# What does a BrnT toxin ask of a helical binder?

How can a binder cover exposed hydrocarbon while satisfying the charges and backbone groups beside it? That is the problem on this BrnT family toxin from Cysteiniphilum, where leucine and isoleucine lie among acidic residues. Our 89-residue minibinder approaches with two helices.

Target: MFEWDEKKNKQLKQERHISFEQIVTAIENGDLLAIDDNVNHPNQSILRVRIGDYVYSVATEQRNNNLRLITAYADRKQTKRFGGDTNA

Starting binder: NKERKLITRISLNFAQYYHNVKVYFAENGGDPELFEKFKEMYSEFRDYLYSKDYEGIINIFKEFLELLKENGLDFEIDDDDEELLEELQ

Here is the predicted structure of the unmutated complex.
């Protein structure tokens, strides 16, 4: 199950034009590309999720039986890594 | 599409189970060689996910679950994942 801080979700909608609901939808549709470690936060993982033309990096933390979504951003390095620029 | 959804479910559960292993060893201690085996399996999983080696993901996931069960660490395995262990190997 997924959880998040709704104040953060509203901030993301306003500032980055992305919502945790959109991220969950993409994950549930199978658009999870990788799960990476967060070196500075060993209890966190970074999900790499494709949404449209971009790969989003989603900081997460396991909370009991839930995966907490902490923040998200369109990630230029990850978009290149997974070929988001190779539209033929 | 259904294959990617299955792999996503497995991948998220793998991450959850590995987190539970890390918490268990941090709280209880244990055999550091056993913990290293779990850590190596998770690292292999991440490589398989990146390269879209879905058969590799399924196989290493099953090995990870078997190691959990062999060591009495299978405390929160989903029914669907238990079913995967029984049906495929």
């Amino acid at each position: 199950m997924f959880e998040w801080d709704e104040k953060k979700n509203k901030q993301l909608k306003q500032e980055r034009h992305i919502s945790f609901e959109q991220i969950v939808t993409a994950i549930e549709n199978g658009d999870l590309l990788a799960i990476d470690d967060n070196v500075n936060h060993p209890n966190q993982s970074i999900l790499r999720v494709r949404i449209g033309d971009y790969v989003y990096s989603v900081a997460t933390e396991q909370r009991n039986n839930n995966l907490r979504l902490i923040t998200a951003y369109a990630d230029r390095k990850q978009t290149k890594r997974f070929g988001g620029d190779t539209n033929a | 599409n259904k294959e990617r959804k299955l792999i996503t479910r497995i991948s998220l559960n793998f991450a959850q189970y590995y987190h539970n292993v890390k918490v268990y060893f941090a709280e209880n201690g244990g055999d550091p060689e056993l913990f290293e085996k779990f850590k190596e399996m998770y690292s292999e999983f991440r490589d398989y996910l990146y390269s879209k080696d879905y058969e590799g993901i399924i196989n290493i996931f099953k090995e990870f679950l078997e190691l959990l069960k062999e060591n009495g660490l299978d405390f929160e395995i989903d029914d669907d994942d238990e079913e995967l262990l029984e049906e495929l190997q």

All structures and binding changes here are computed, and none is confirmed by measurement. Each mutant is compared with the parent sequence, the best design so far. Swaps are always in the binder; the toxin's residues are marked "target".

## 1. Positions 5, 46 and 49

K5 grazes target E28 and N29, R46 pairs with target D36 and D37, and L49 rests on target L33, A34 and I35. Would K to R at position 5, R to I at 46 and L to F at 49 compromise the hold?

Prediction: Yes, severely. R5 packs closer, but I46 cannot form salt bridges, and both F49 and F45 lack contact with target I35. Lost charge pairing and poorer packing could each contribute.

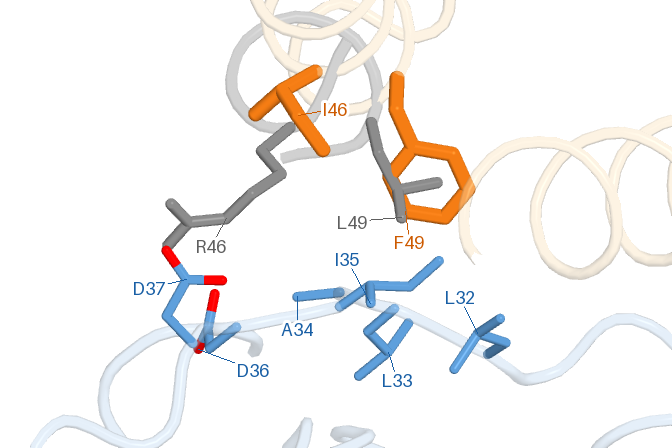
L to F at 49 and R to I at 46 beside target L32 through D37, with old side chains gray, new ones orange and target residues blue. These views use one predicted model apiece and draw its polar contacts as dashes; a bond that most other predictions lack is treated as absent in the text.

## 2. Positions 4 and 50

R4 forms a salt bridge with target D31, while Y50 lies against target R81 and F82. Do R to H at position 4 and Y to F at 50 weaken the interaction?

Prediction: Yes, greatly. H4 touches target G30 instead, F50 keeps only target F82, and R46 loses target D37. Histidine, shorter and mostly neutral, is probably a poor substitute for arginine here.

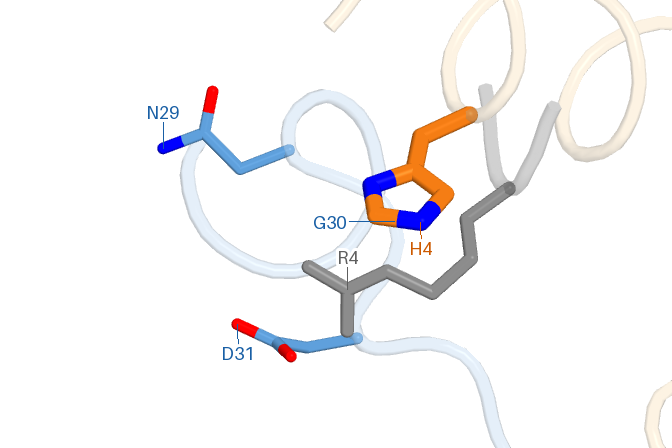
R to H at 4 near target N29, G30 and D31.

## 3. Positions 5, 8 and 42

T8 packs against target I27, K5 skims target E28 and N29, and Y42 brushes target I35. Do K to R at position 5, T to E at 8 and Y to N at 42 make a better or worse binder?

Prediction: A far worse binder. No reliable pose emerges, so contacts cannot explain it. An added negative charge near the target's acidic loop is one suspect.

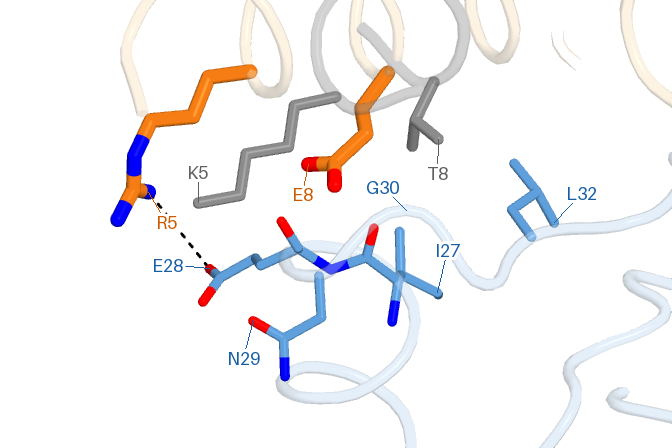
T to E at 8 and K to R at 5 near target I27, E28 and N29.

## 4. Positions 45 and 49

F45 and L49 both cover target I35. How does a mutant with F to M at position 45 and L to Y at 49 compare?

Prediction: It probably falls far short. Y49 hydrogen-bonds to the backbone of target L32, but neither new residue holds target I35, and R4 loses its salt bridge. One polar bond seems poor payment for uncovered hydrocarbon.

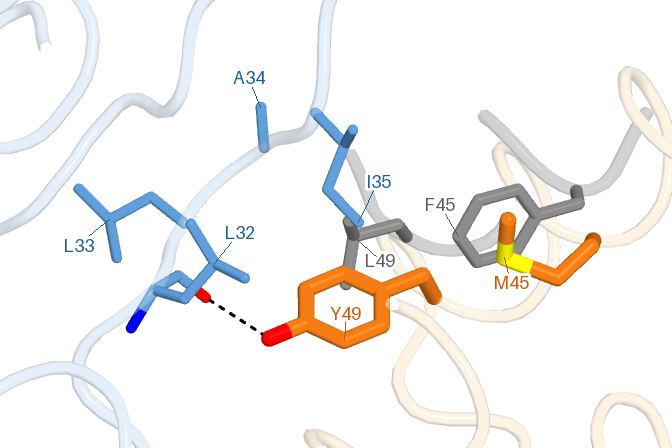
L to Y at 49 and F to M at 45 beside target L32 through I35.

## 5. Positions 5 and 11

K5 lightly touches target E28 and N29, as S11 does target L32 and I35. Suppose we introduce K to R at position 5 and S to T at 11: what happens?

Prediction: Binding probably weakens. T11, with its extra methyl, packs on both hydrophobic neighbours, while R5 only grazes target E28. These contacts do not explain the decline.

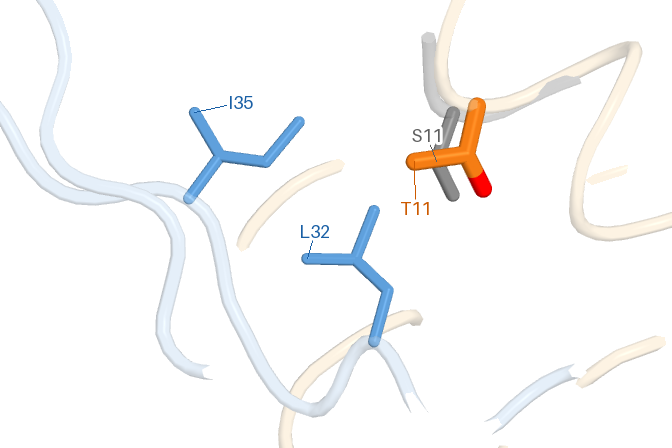
S to T at 11 beside target L32 and I35.

## 6. Positions 16, 46 and 52

Q16 meets target Q62, R46 bridges target D36 and D37, and K52 has no steady partner. Would Q to S at position 16, R to K at 46 and K to R at 52 loosen the hold?

Prediction: Unlikely; it stays about the same. S16 makes only light contact, K46 retains target D37, and R52 bonds to the backbone of target L33. Gains and losses may cancel, but the parent sequence stands.

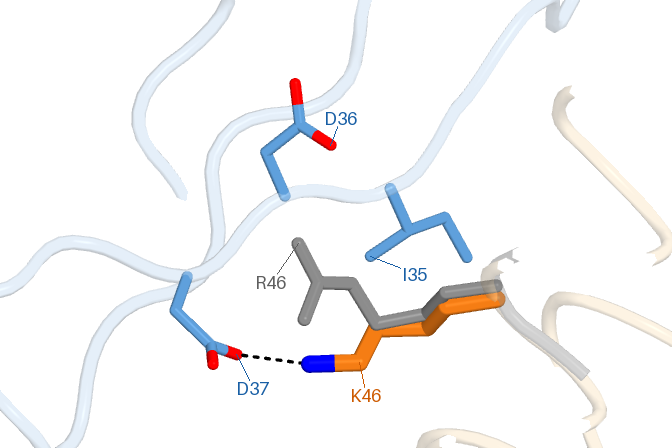
R to K at 46 facing target I35, D36 and D37.

## 7. Positions 8 and 9

On the first helix, T8 leans on target I27 and R9 has no lasting contact. Do T to S at position 8 and R to K at 9 weaken the interaction?

Prediction: No, it tightens. S8 keeps the packing and adds a hydrogen bond to the backbone of target I27, while K9 stays unengaged. Shedding a methyl may let the hydroxyl settle into place, although neither swap is tested alone. Both enter the parent sequence.

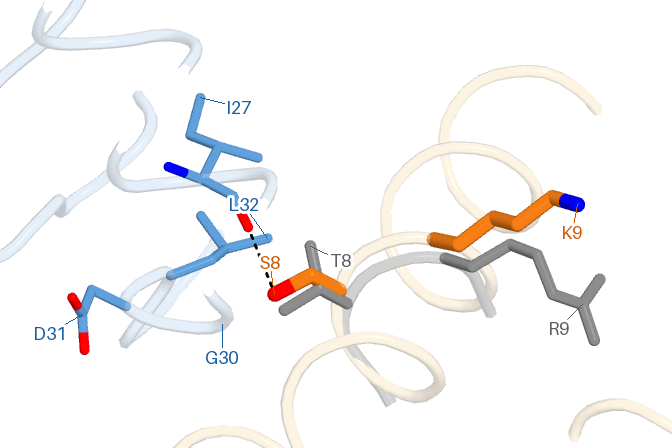
T to S at 8 and R to K at 9 near target I27, G30, D31 and L32.

## 8. Positions 46 and 49

R46 engages target I35 through D37, and L49 covers target L33 through I35. Is the binder better or worse with R to I at position 46 and L to M at 49?

Prediction: Neither; it stays comparable. The salt bridges at 46 and the S8 contacts go, but flexible M49 keeps target I35, and Y50 gains a hydrogen bond to target D36. Charge at 46 thus looks replaceable, shifting suspicion in the first mutant toward F49. We keep the parent sequence.

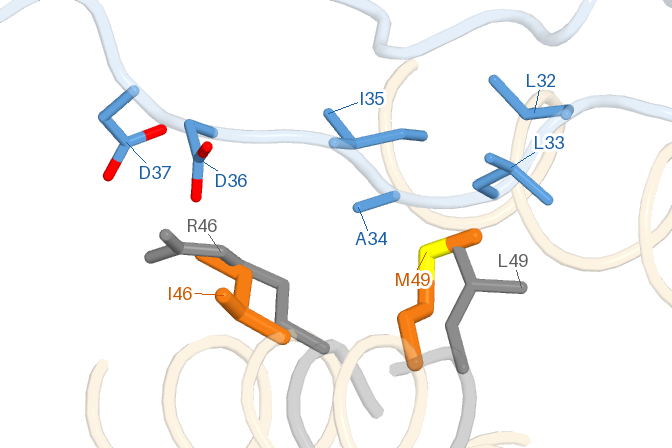
L to M at 49 and R to I at 46 along target L32 through D37.

## 9. Positions 15 and 19

A15 just reaches target I35 and Q62, and H19 packs on target Q62. How do A to S at position 15 and H to V at 19 fare?

Prediction: The mutant probably underperforms. V19 keeps its partner, S15 meets target I35, and Q16 and N20 gain hydrogen bonds to target Q62. A hydroxyl against hydrocarbon may be costly, but the contacts offer no clear explanation.

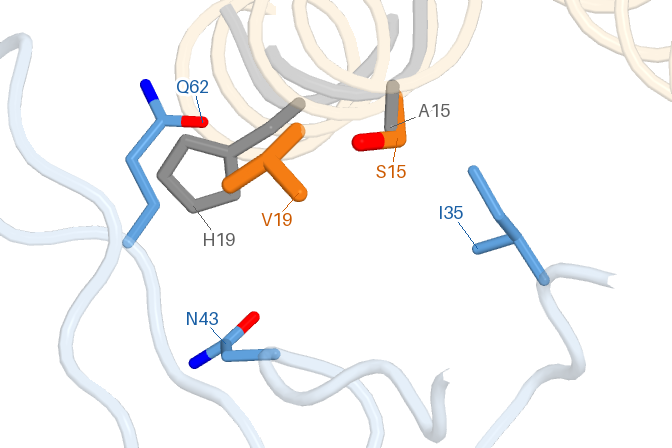
H to V at 19 and A to S at 15 near target I35, N43 and Q62.

## 10. Positions 4, 12 and 16

R4 pairs with target D31, L12 nestles among target F2, I27 and L32, and Q16 touches target Q62. What follows from R to L at position 4, L to Y at 12 and Q to S at 16?

Prediction: Binding probably weakens sharply. The pose shifts, L4 forfeits the salt bridge, and Y12 trades target I27 and L32 for target L67. S16 bonds to target Q62 and was tolerated earlier, so lost charge and added bulk are likelier causes.

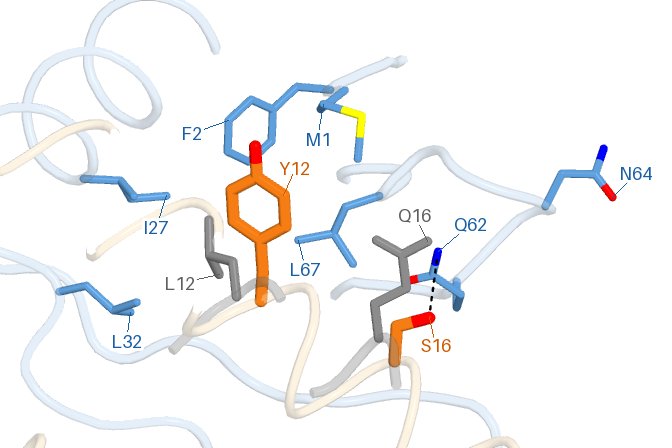
L to Y at 12 and Q to S at 16 among target F2, I27, L32, Q62 and L67.

## 11. Positions 45, 46 and 52

F45 covers target I35, R46 reaches target D36 and D37, and K52 skims target D85 and T86. Would F to Y at position 45, R to G at 46 and K to F at 52 compromise the hold?

Prediction: Yes, drastically. No dependable pose remains to interpret. Glycine may destabilize the second helix, though any of these swaps could contribute.

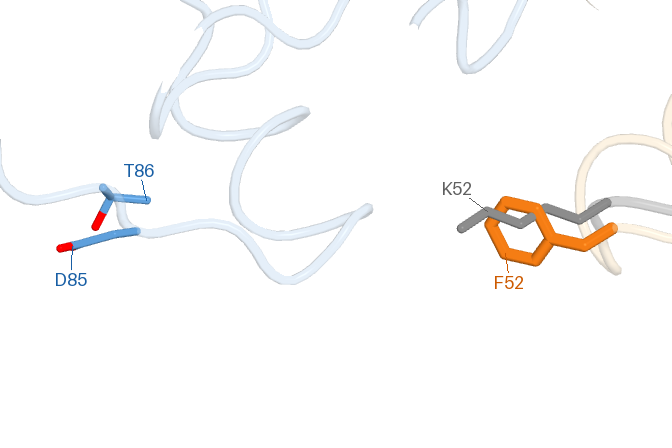
K to F at 52 near target D85 and T86.

## 12. Positions 15 and 49

A15 grazes target I35 and Q62, while L49 spans target L33 through I35. Do A to S at position 15 and L to F at 49 weaken the interaction?

Prediction: Yes, by a wide margin. S15 touches target I35, but F49 again abandons it for target L32, and S8 loses target I27. A rigid ring seems ill-suited to leucine's place.

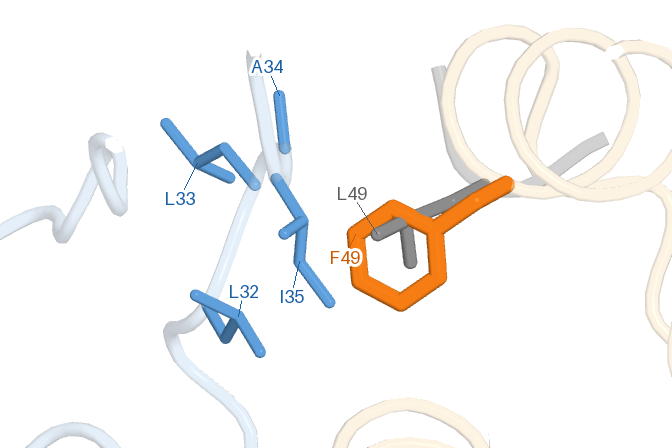
L to F at 49 against target L32 through I35.

## 13. Positions 5, 16 and 52

K5 touches target N29, Q16 meets target Q62, and K52 brushes target D85 and T86. Do K to R at position 5, Q to V at 16 and K to R at 52 give a better or worse binder?

Prediction: A worse binder. R5 adds target E28, V16 keeps its partner, and R52 moves to target L33. Meanwhile S8 stops packing on target I27 and L49 on target I35, suggesting that peripheral gains disturb the central fit.

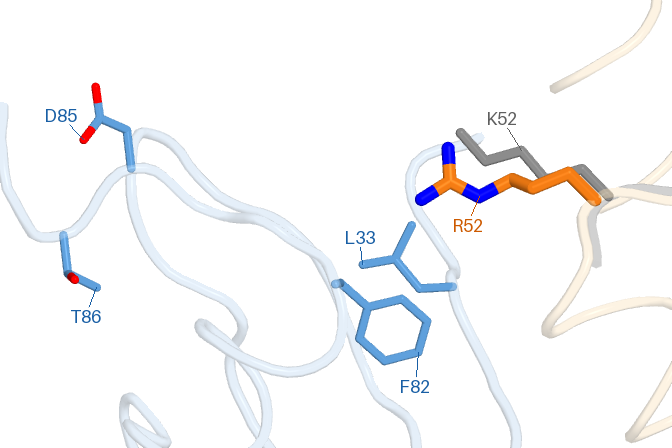
K to R at 52 among target L33, F82, D85 and T86.

## 14. Positions 15, 16 and 20

A15 barely reaches target I35 and Q62, Q16 rests on target Q62, and N20 has no stable partner. How do A to L at position 15, Q to S at 16 and N to R at 20 compare with the parent sequence?

Prediction: The mutant probably outperforms it. L15 packs on target L67, R20 hydrogen-bonds to target N65, and S16 recedes. Longer side chains plausibly extend the interface, outweighing some lost contacts at 8, 12 and 46. All three swaps carry forward, with credit undivided.

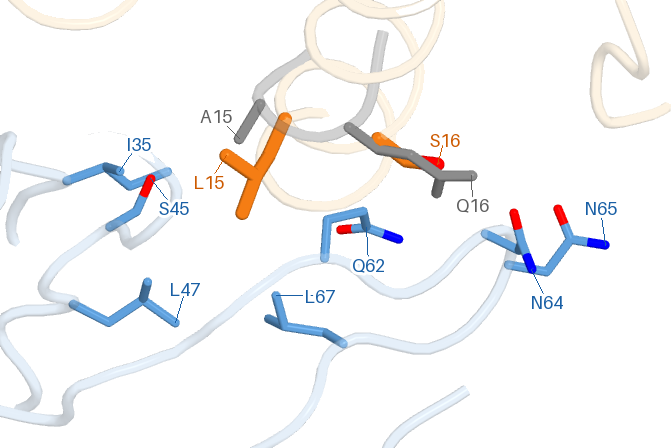
A to L at 15 and Q to S at 16 near target I35, Q62, N64 and L67.

## 15. Positions 20 and 49

R20 bonds to target N65, and L49 now covers target L32 through I35. Suppose we make R to M at position 20 and L to Q at 49: how does binding respond?

Prediction: It probably weakens greatly. M20 cannot keep the hydrogen bond. Q49 bonds to the backbone of target I35 but packs only on target A34, while F45 and R46 stop packing on target I35. Each swap seems to mismatch its surroundings in polarity.

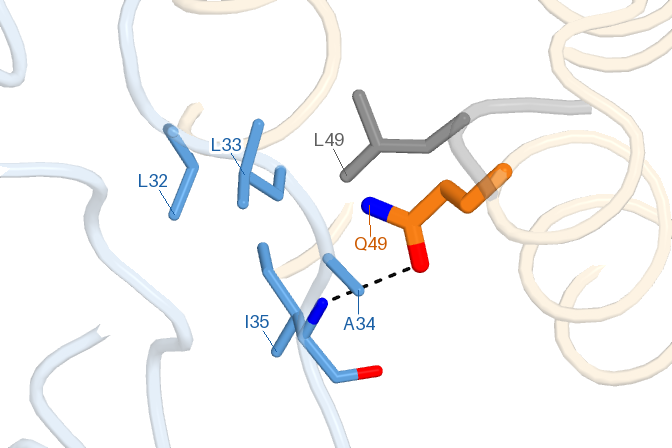
L to Q at 49 beside target L32 through I35.

## 16. Positions 12, 19 and 50

L12 contacts target F2 and I27, H19 target Q62, and Y50 target R81 and F82. Would L to K at position 12, H to I at 19 and Y to M at 50 loosen the hold?

Prediction: Yes, substantially. The binder adopts a different pose, with K12 on target F2, I19 on target I35 and L67, and M50 on target G30. Placing charge in a hydrophobic patch may help drive the rearrangement.

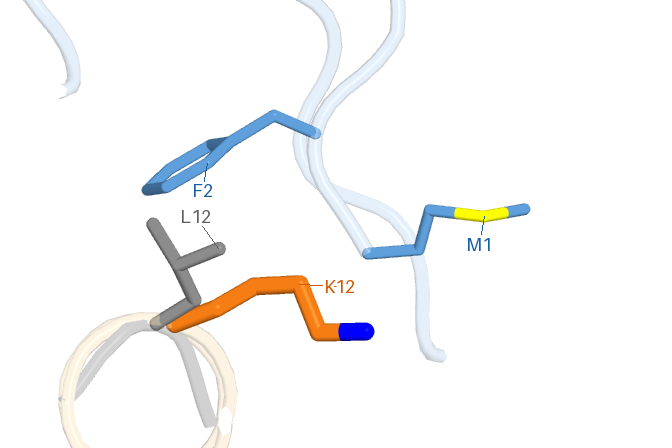
L to K at 12 near target M1 and F2, with the old binder laid onto the new pose.

## What does this target want?

The best design is mutant 14, carrying S8, K9, L15, S16 and R20. It has a confidently modelled interface and is predicted to bind better than the start.

Final binder: NKERKLISKISLNFLSYYHRVKVYFAENGGDPELFEKFKEMYSEFRDYLYSKDYEGIINIFKEFLELLKENGLDFEIDDDDEELLEELQ

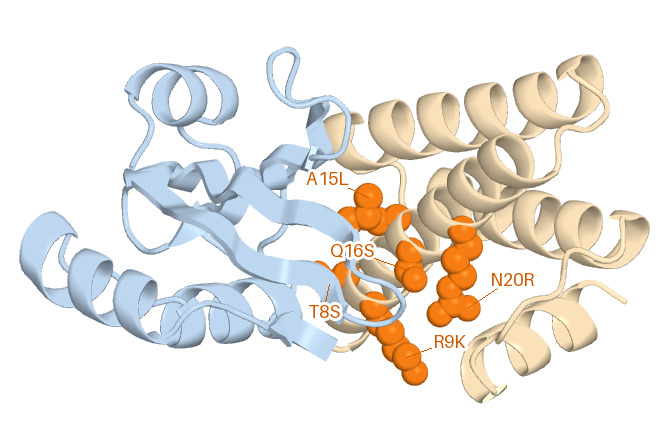
The final complex, with the target pale blue, the binder pale orange and side chains that differ from the start as orange spheres.

The predictions favor a hydrophobic centre: leucine or perhaps methionine at 49 over target L32 through I35, F45 on target I35, L12 on target F2 and I27, and L15 on target L67. Around it, they favor R4 for target D31, a small hydroxyl at 8 for the backbone of target I27, and a long hydrogen-bond donor at 20 for target N65. H19 on target Q62 and Y50 on target R81 and F82 are worth keeping. R46 pairs with target D37, but that position tolerates lysine or isoleucine alongside other swaps.

Since the swaps come in groups, the warnings are inferences: avoid rings or glutamine at 49, tyrosine or lysine at 12, glutamate at 8, glycine at 46, serine at 15 and arginine at 5.